Interviewer: A phenylalanine sits in a helix near the start of our target, a helix-turn-helix domain protein from Bacillales. The binder is a nanobody, and both chains are numbered sequentially.

Target: MVFSEVIKKALETNGITPSELARKTGYSAQYIGDVLKGHRRWNETTLTKACDVLGLEIVIVQKPNADKVS

Starting binder: QVQLQESGGGLVQPGGSLTLSCAASGYTGKPAAGGWFRQAPGKENEGVAAISIDLNILTYADSVKGRFTISRDNAKDTVYLRMNSLKPEDTAIYYCASDWPDEDDDEIEQYWGQGTQVTVSS

Here is the predicted structure of the unmutated complex.
């Protein structure tokens, strides 16, 4: 998964292990391992917390209303 | 099978701008995510910017924040990377990647482009 690759590269850059990411985000090490391996999908909450820990800039965009087409 | 075609790379002077495009073809579904990665000579691949289409989230590497903007065409399967205030350390091969959900299982197929060279040199 694209975001799994993004987070793995950021872990390397920051010198942070997946277990430390889990501790800092409040998730289990198994859950973090599962999303990093692509066995579980990222959700907004998990991704936001991981980016905050890793110093990645995150921008949450307004969800489109019925008048917008993706 | 999805094919990703990158364009927009080239040679620019420091402080210049480029816009990279990543067009997807070969499938009618929608991607779940898209992103740009880069590899400079003698360095490991790093994430530059990514967009989650399902979550409406953008992320940027700290080294490019405020200078690069990822966006997606509302009408088509094209992801852009607008790069402003380019620096020599931005010189790299830039690769696009995208995630395409498989209809019949929980797996996501990840596809990569061939890469486009960006060179920032005076």

How do they meet?

Designer: The binder's CDR2 loop covers that residue, Phe3, and pairs backbone to backbone with the target strand from Glu57 to Val61. CDR3 meets the target's Met1 and Val2. All structures and binding changes here are computed, not measured.

Interviewer: Take a candidate with the binder mutations Asn56 to Leu and Ser98 to Ala. Is the predicted effect on affinity positive, negative or null?

Designer: Strongly negative, with no reliable pose. Asn56 has a backbone hydrogen bond to the target's Val61 and touches Lys63, while Ser98 grazes Val2. Both mutations remove polar groups, and either could be responsible.

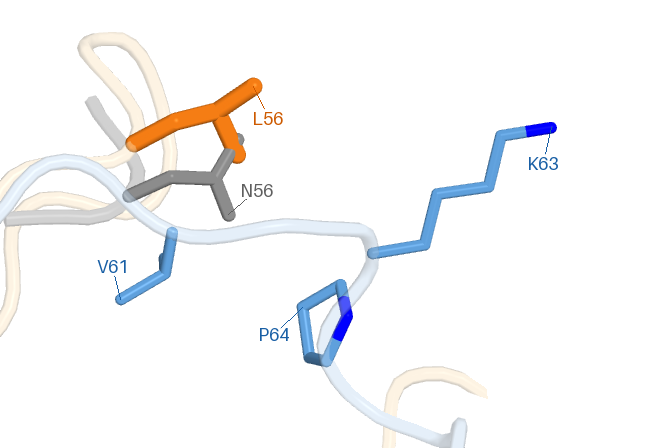
Asn56 to Leu near Val61 and Lys63, with the old side chain gray, the new one orange and target residues blue. Here and below, any dashes link polar atoms that lie close in one sampled model; the discussion ignores those that don't recur across predictions.

Interviewer: Do Ala50 to Leu and Ala97 to Pro strengthen binding?

Designer: No, predicted binding is far weaker and the pose uncertain. Ala50 rests against the target's Phe3, where leucine may not fit. Proline, at a position skimming Val2, could distort the base of CDR3.

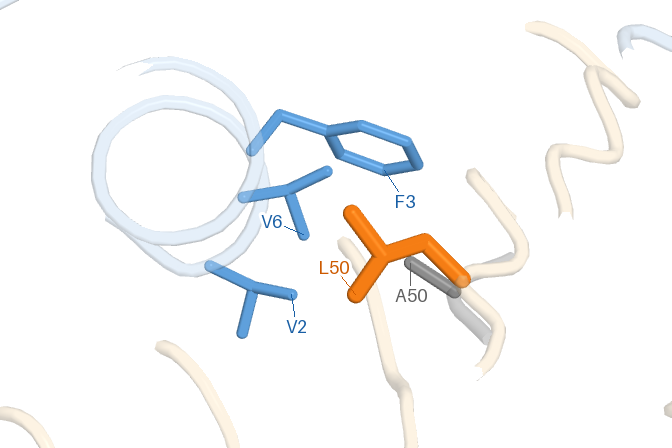
Ala50 to Leu, overlaid on the earlier pose, near Val2, Phe3 and Val6.

Interviewer: In the model, do Leu58 to Tyr and Ser98 to Gly tighten or loosen the complex?

Designer: They loosen it greatly, leaving no dependable structure. Leu58 pairs with the target's Val59 and lies against Val61. A ring may suit those valines poorly, or glycine may make CDR3 too flexible.

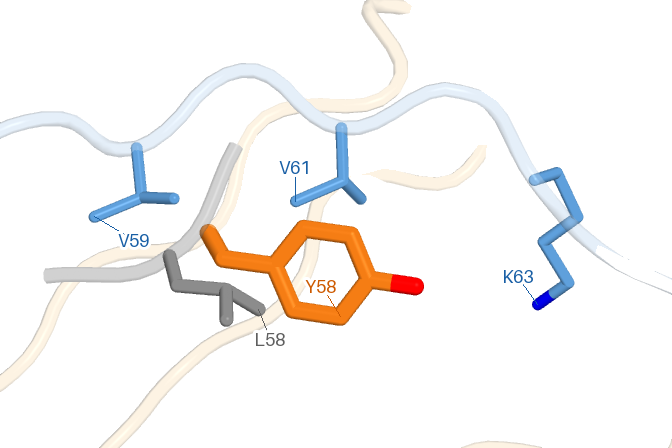
Leu58 to Tyr near Val59, Val61 and Lys63.

Interviewer: Do Gly35 to Tyr and Gln110 to Arg weaken or strengthen the grip?

Designer: They weaken it sharply in the prediction, and the placement is doubtful. Gly35 lies just within reach of the target's Val2, perhaps with no room for a ring. Arginine puts positive charge where glutamine touches Met1.

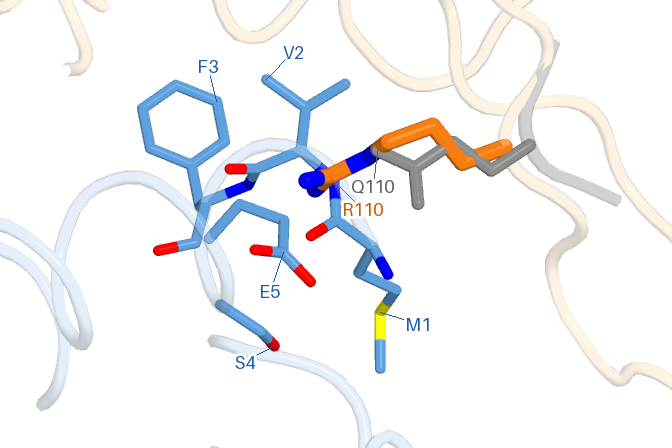
Gln110 to Arg, overlaid on the earlier pose, near Met1, Val2 and Glu5.

Interviewer: Does binding survive Ala33 to Lys and Gln110 to Tyr intact?

Designer: No, the modelled loss is large, with no clear pose. Ala33 contacts the target's Phe3, an awkward neighbour for a long, charged lysine, though tyrosine might also crowd Met1.

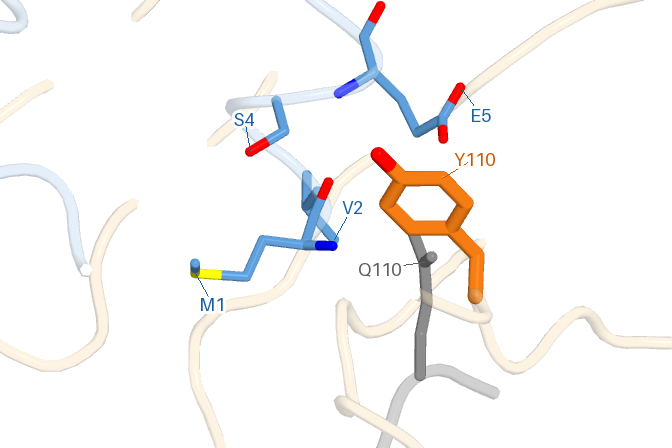
Gln110 to Tyr, overlaid on the earlier pose, near Met1, Val2 and Glu5.

Interviewer: Is a candidate with Lys30 to Gln and Ala50 to Val likely to gain or lose affinity?

Designer: Likely to lose a great deal, and its pose is unresolved. Lys30 has no lasting target contact, so I suspect valine's extra bulk against the target's Phe3. The starting binder remains the working design.

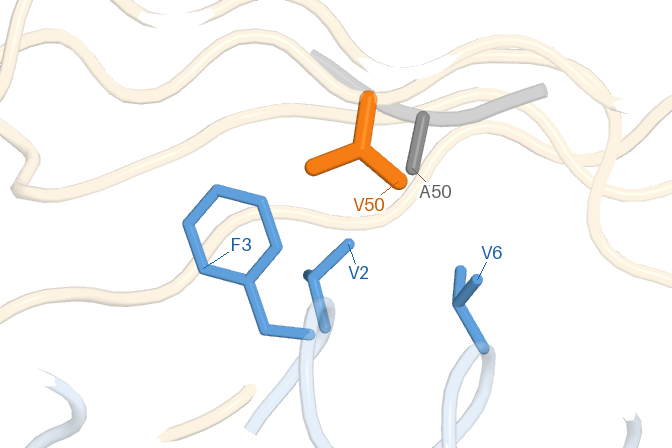
Ala50 to Val near Val2, Phe3 and Val6.

Interviewer: What is the predicted effect of Leu58 to Met with Thr59 to Met?

Designer: Positive, and this becomes the working design. Met58 keeps leucine's contacts. Thr59 touches the target's Phe3 and Ile58, whereas Met59 reaches Phe3, Val6, Ile7, Cys51 and Leu56. Its flexible, nonpolar chain seems to fill a hydrophobic pocket that threonine is too short for.

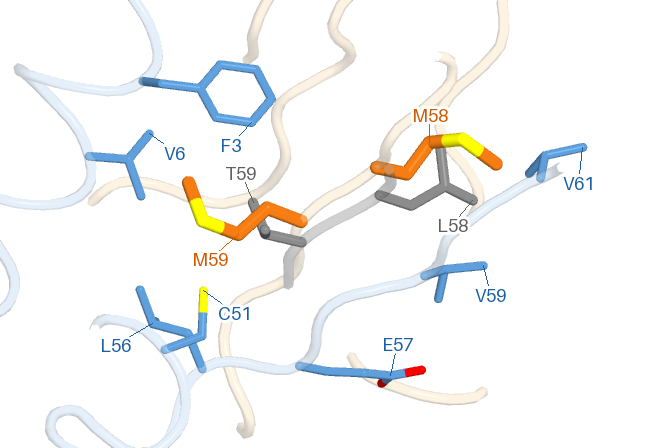
Thr59 to Met and Leu58 to Met near Phe3, Val6, Cys51, Leu56, Val59 and Val61.

Interviewer: Does adding Ala50 to Phe and Ile108 to Leu strengthen binding?

Designer: No, predicted binding drops steeply, without a trustworthy pose. Ile108 touches the target's Met1, and leucine is a mild replacement. The likelier trouble is a ring forced against Phe3.

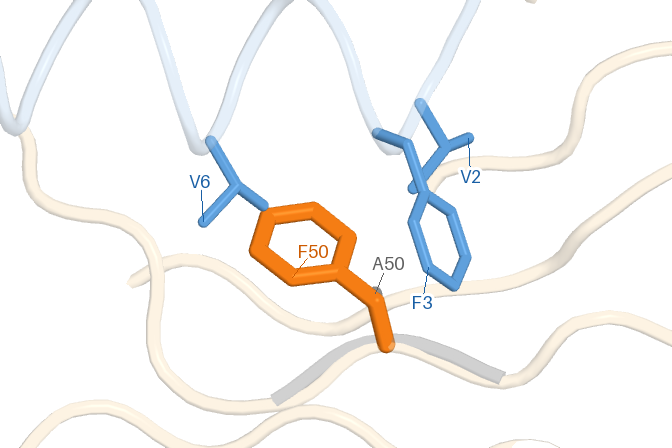
Ala50 to Phe, overlaid on the earlier pose, near Val2, Phe3 and Val6.

Interviewer: Do Gly34 to Lys and Asp54 to Tyr tighten or loosen the modelled complex?

Designer: They loosen it severely, and its arrangement is uncertain. Tyrosine cannot keep Asp54's salt bridge to the target's Arg41, and lysine adds bulk and charge where glycine just brushes Val2. Either might matter.

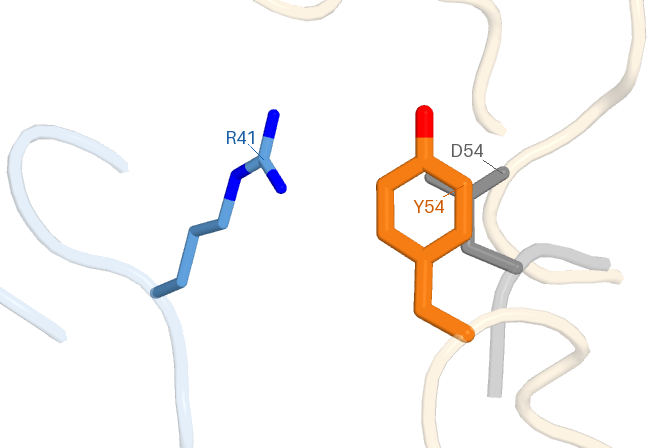
Asp54 to Tyr near Arg41.

Interviewer: How do Met58 to Leu and Asp106 to Gly affect the grip?

Designer: The predicted grip is essentially unchanged, so the working design stays. Leu58 keeps the backbone bond to the target's Val59 but packs only against Val61, and position 106 has no stable contact either way. The binder's Asp62 gains a backbone bond to Gly55, while Met59 loses Ile7 and Tyr60 stops packing against Glu57. Leucine's acceptability suggests Met59 supplies most of the earlier gain.

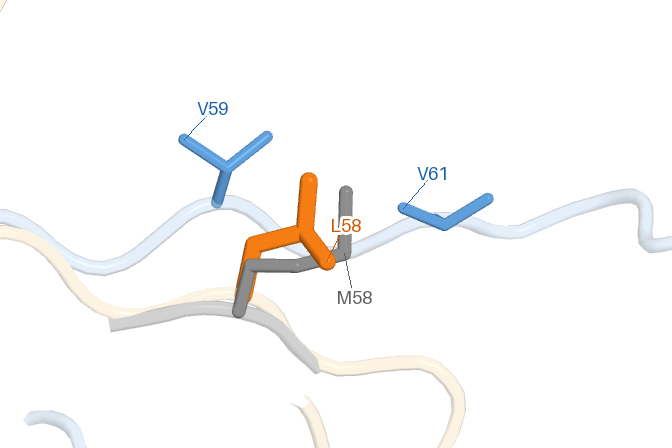
Met58 to Leu near Val59 and Val61.

Interviewer: Does binding survive Gly35 to Ser and Met58 to Thr?

Designer: No, it is predicted to weaken greatly, with no settled pose. Threonine offers the target's Val59 and Val61 less nonpolar surface than methionine, and even serine may be too large beside Val2.

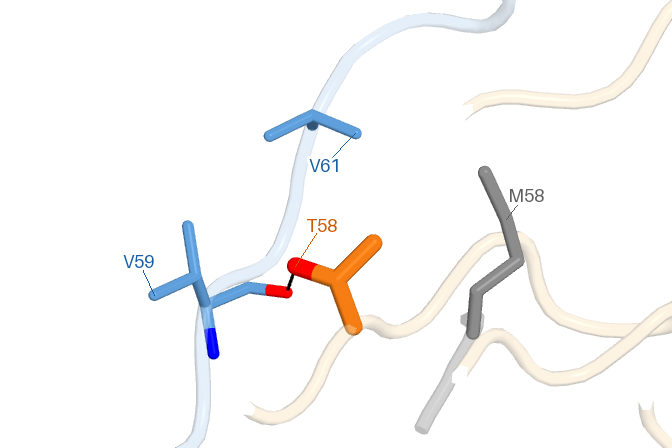
Met58 to Thr near Val59 and Val61.

Interviewer: Are Ser52 to Asp and Gln110 to Glu likely to gain or lose affinity?

Designer: Likely to gain, and both enter the working design. Asp52 contacts the target's Phe3 as serine does. Glu110 keeps the hydrogen bond that glutamine now makes to Met1's backbone, despite the like-charged Glu5 nearby. The binder's Asn56 adds a hydrogen bond to Val61's backbone. That may help, as might attraction to the target's amino terminus, but neither mutation is isolated.

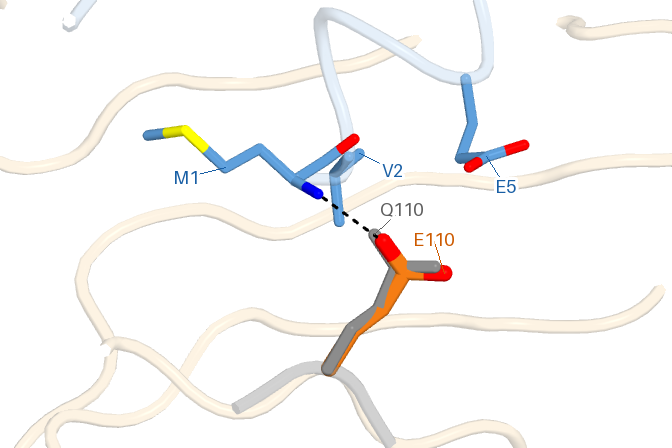
Gln110 to Glu near Met1, Val2 and Glu5.

Interviewer: Is the predicted effect of Pro31 to Ile and Ile108 to Arg positive, negative or null?

Designer: Positive, so both are carried forward. Position 31 has no persistent contact before or after. Arg108 gives up isoleucine's contact with the target's Met1 and approaches the like-charged Arg41. Phe3 gains the binder's Ile57 as a neighbour and loses Ala33. These contacts don't explain the improvement.

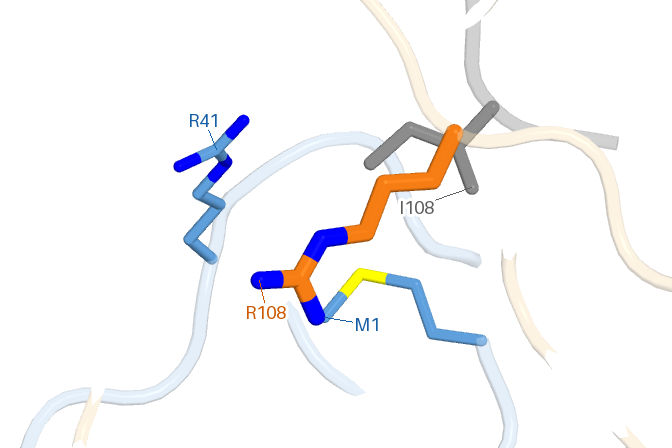
Ile108 to Arg near Met1 and Arg41.

Interviewer: Do Asn56 to Asp and Ala97 to Phe strengthen binding?

Designer: No, computed binding is much weaker and the pose unreliable. Aspartate brings charge against the target's Val61, while phenylalanine may overfill alanine's place at the fringe of Val2.

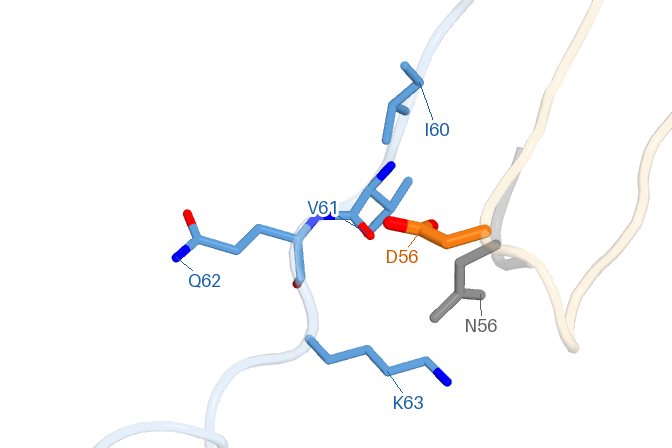
Asn56 to Asp, overlaid on the earlier pose, near Val61 and Lys63.

Interviewer: Does Asn56 to Asp with Met58 to Leu tighten or loosen the modelled complex?

Designer: It loosens it, though less drastically. Both backbone bonds persist, but Asp56 stops packing against the target's Val61, and Leu58 against Val59. The binder's Ile57 loses Phe3, and Met59 trades Cys51 for Ile58. Since Leu58 is tolerated earlier, aspartate is the likelier cause, perhaps because it lacks asparagine's hydrogen-bond donor. The surviving pose also suggests Phe97 contributes to the previous collapse.

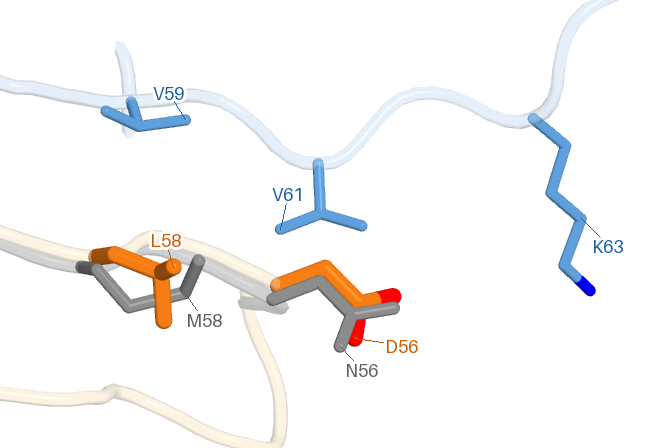
Met58 to Leu and Asn56 to Asp near Val59, Val61 and Lys63.

Interviewer: Do Ala50 to Leu and Ile51 to Ser weaken or strengthen the grip?

Designer: The predicted grip is far weaker, with no convincing pose. Leucine again may crowd the target's Phe3. Ile51 hardly reaches that ring, but serine could undermine the binder's own packing.

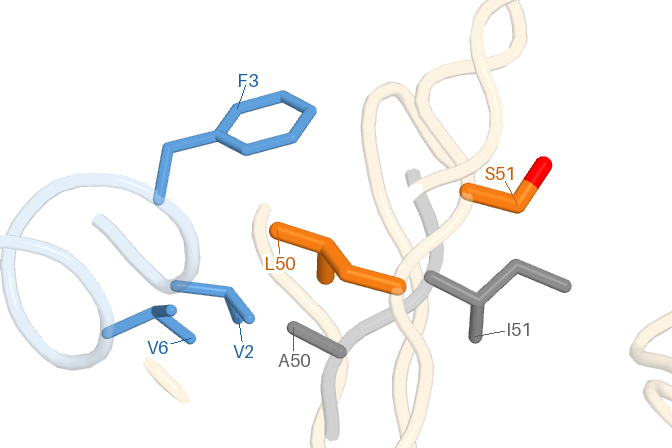
Ala50 to Leu and Ile51 to Ser near Val2, Phe3 and Val6.

Interviewer: Does binding survive Gly35 to His and Asp52 to Thr?

Designer: No, it falls heavily in the model, and the placement is unclear. Every replacement of Gly35 accompanies a large loss, suggesting little room by the target's Val2. Branched threonine could also disturb the contact with Phe3.

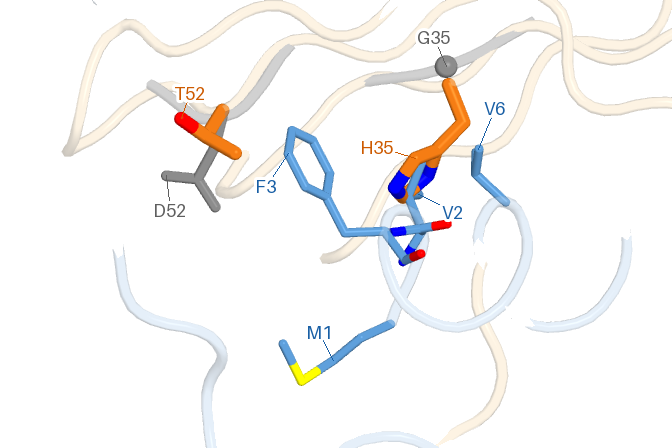
Gly35 to His and Asp52 to Thr, overlaid on the earlier pose, near Val2 and Phe3.

Interviewer: Are Ile51 to Pro and Leu55 to Ile likely to gain or lose affinity?

Designer: Likely to lose heavily, without a credible pose. Leu55 lies against the target's Asn43, and isoleucine changes its shape. Proline, at the edge of Phe3, removes a backbone donor and may deform CDR2.

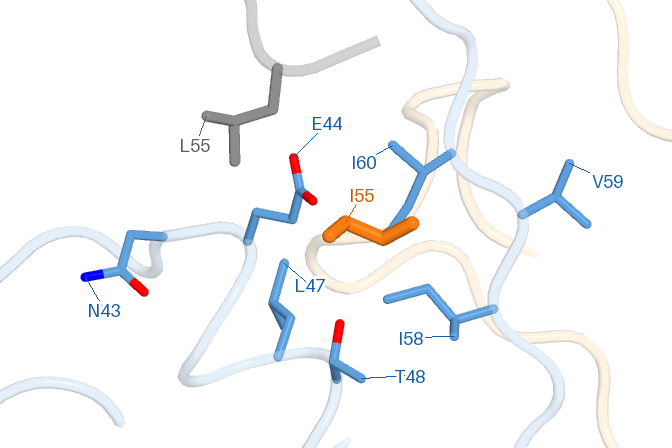
Leu55 to Ile, overlaid on the earlier pose, near Asn43, Glu44 and Leu47.

Interviewer: Which design is best overall?

Designer: The one carrying Ile31, Asp52, Met58, Met59, Arg108 and Glu110. It is predicted to bind far better than the start, with a confident interface: QVQLQESGGGLVQPGGSLTLSCAASGYTGKIAAGGWFRQAPGKENEGVAAIDIDLNIMMYADSVKGRFTISRDNAKDTVYLRMNSLKPEDTAIYYCASDWPDEDDDEREEYWGQGTQVTVSS

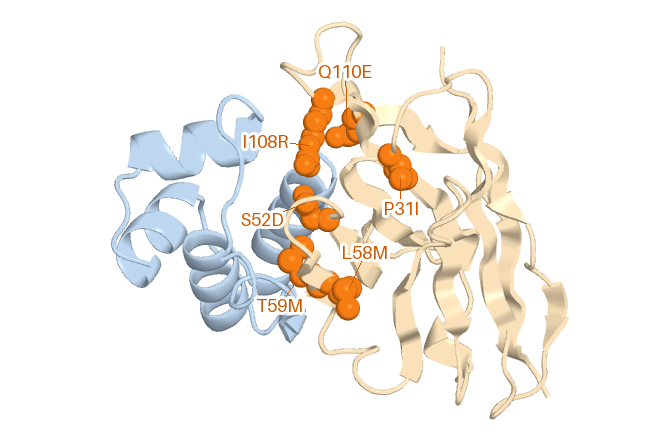
The final complex, with the target pale blue, the binder pale orange and the mutated side chains as orange spheres.

Interviewer: What does this target want from a binder?

Designer: The predictions favor hydrophobic packing around its Phe3, with a long, flexible side chain at binder position 59, isoleucine at 57, and Phe37 against the same helix. They favor backbone pairing of binder positions 56, 58 and 60 with the target's Val61, Val59 and Glu57, with asparagine at 56 and methionine or leucine at 58. The binder's Asp99 and Glu110 hold the backbone at the target's amino end, whereas Asp54's salt bridge is absent from the final model and seems dispensable.

They disfavor enlarging the binder's Gly35 or Ala50, putting aspartate at 56, and placing proline at 51 or 97. Because mutations come in pairs, these warnings are inferences, firmest at 35 and 50, where the losses recur with different partners.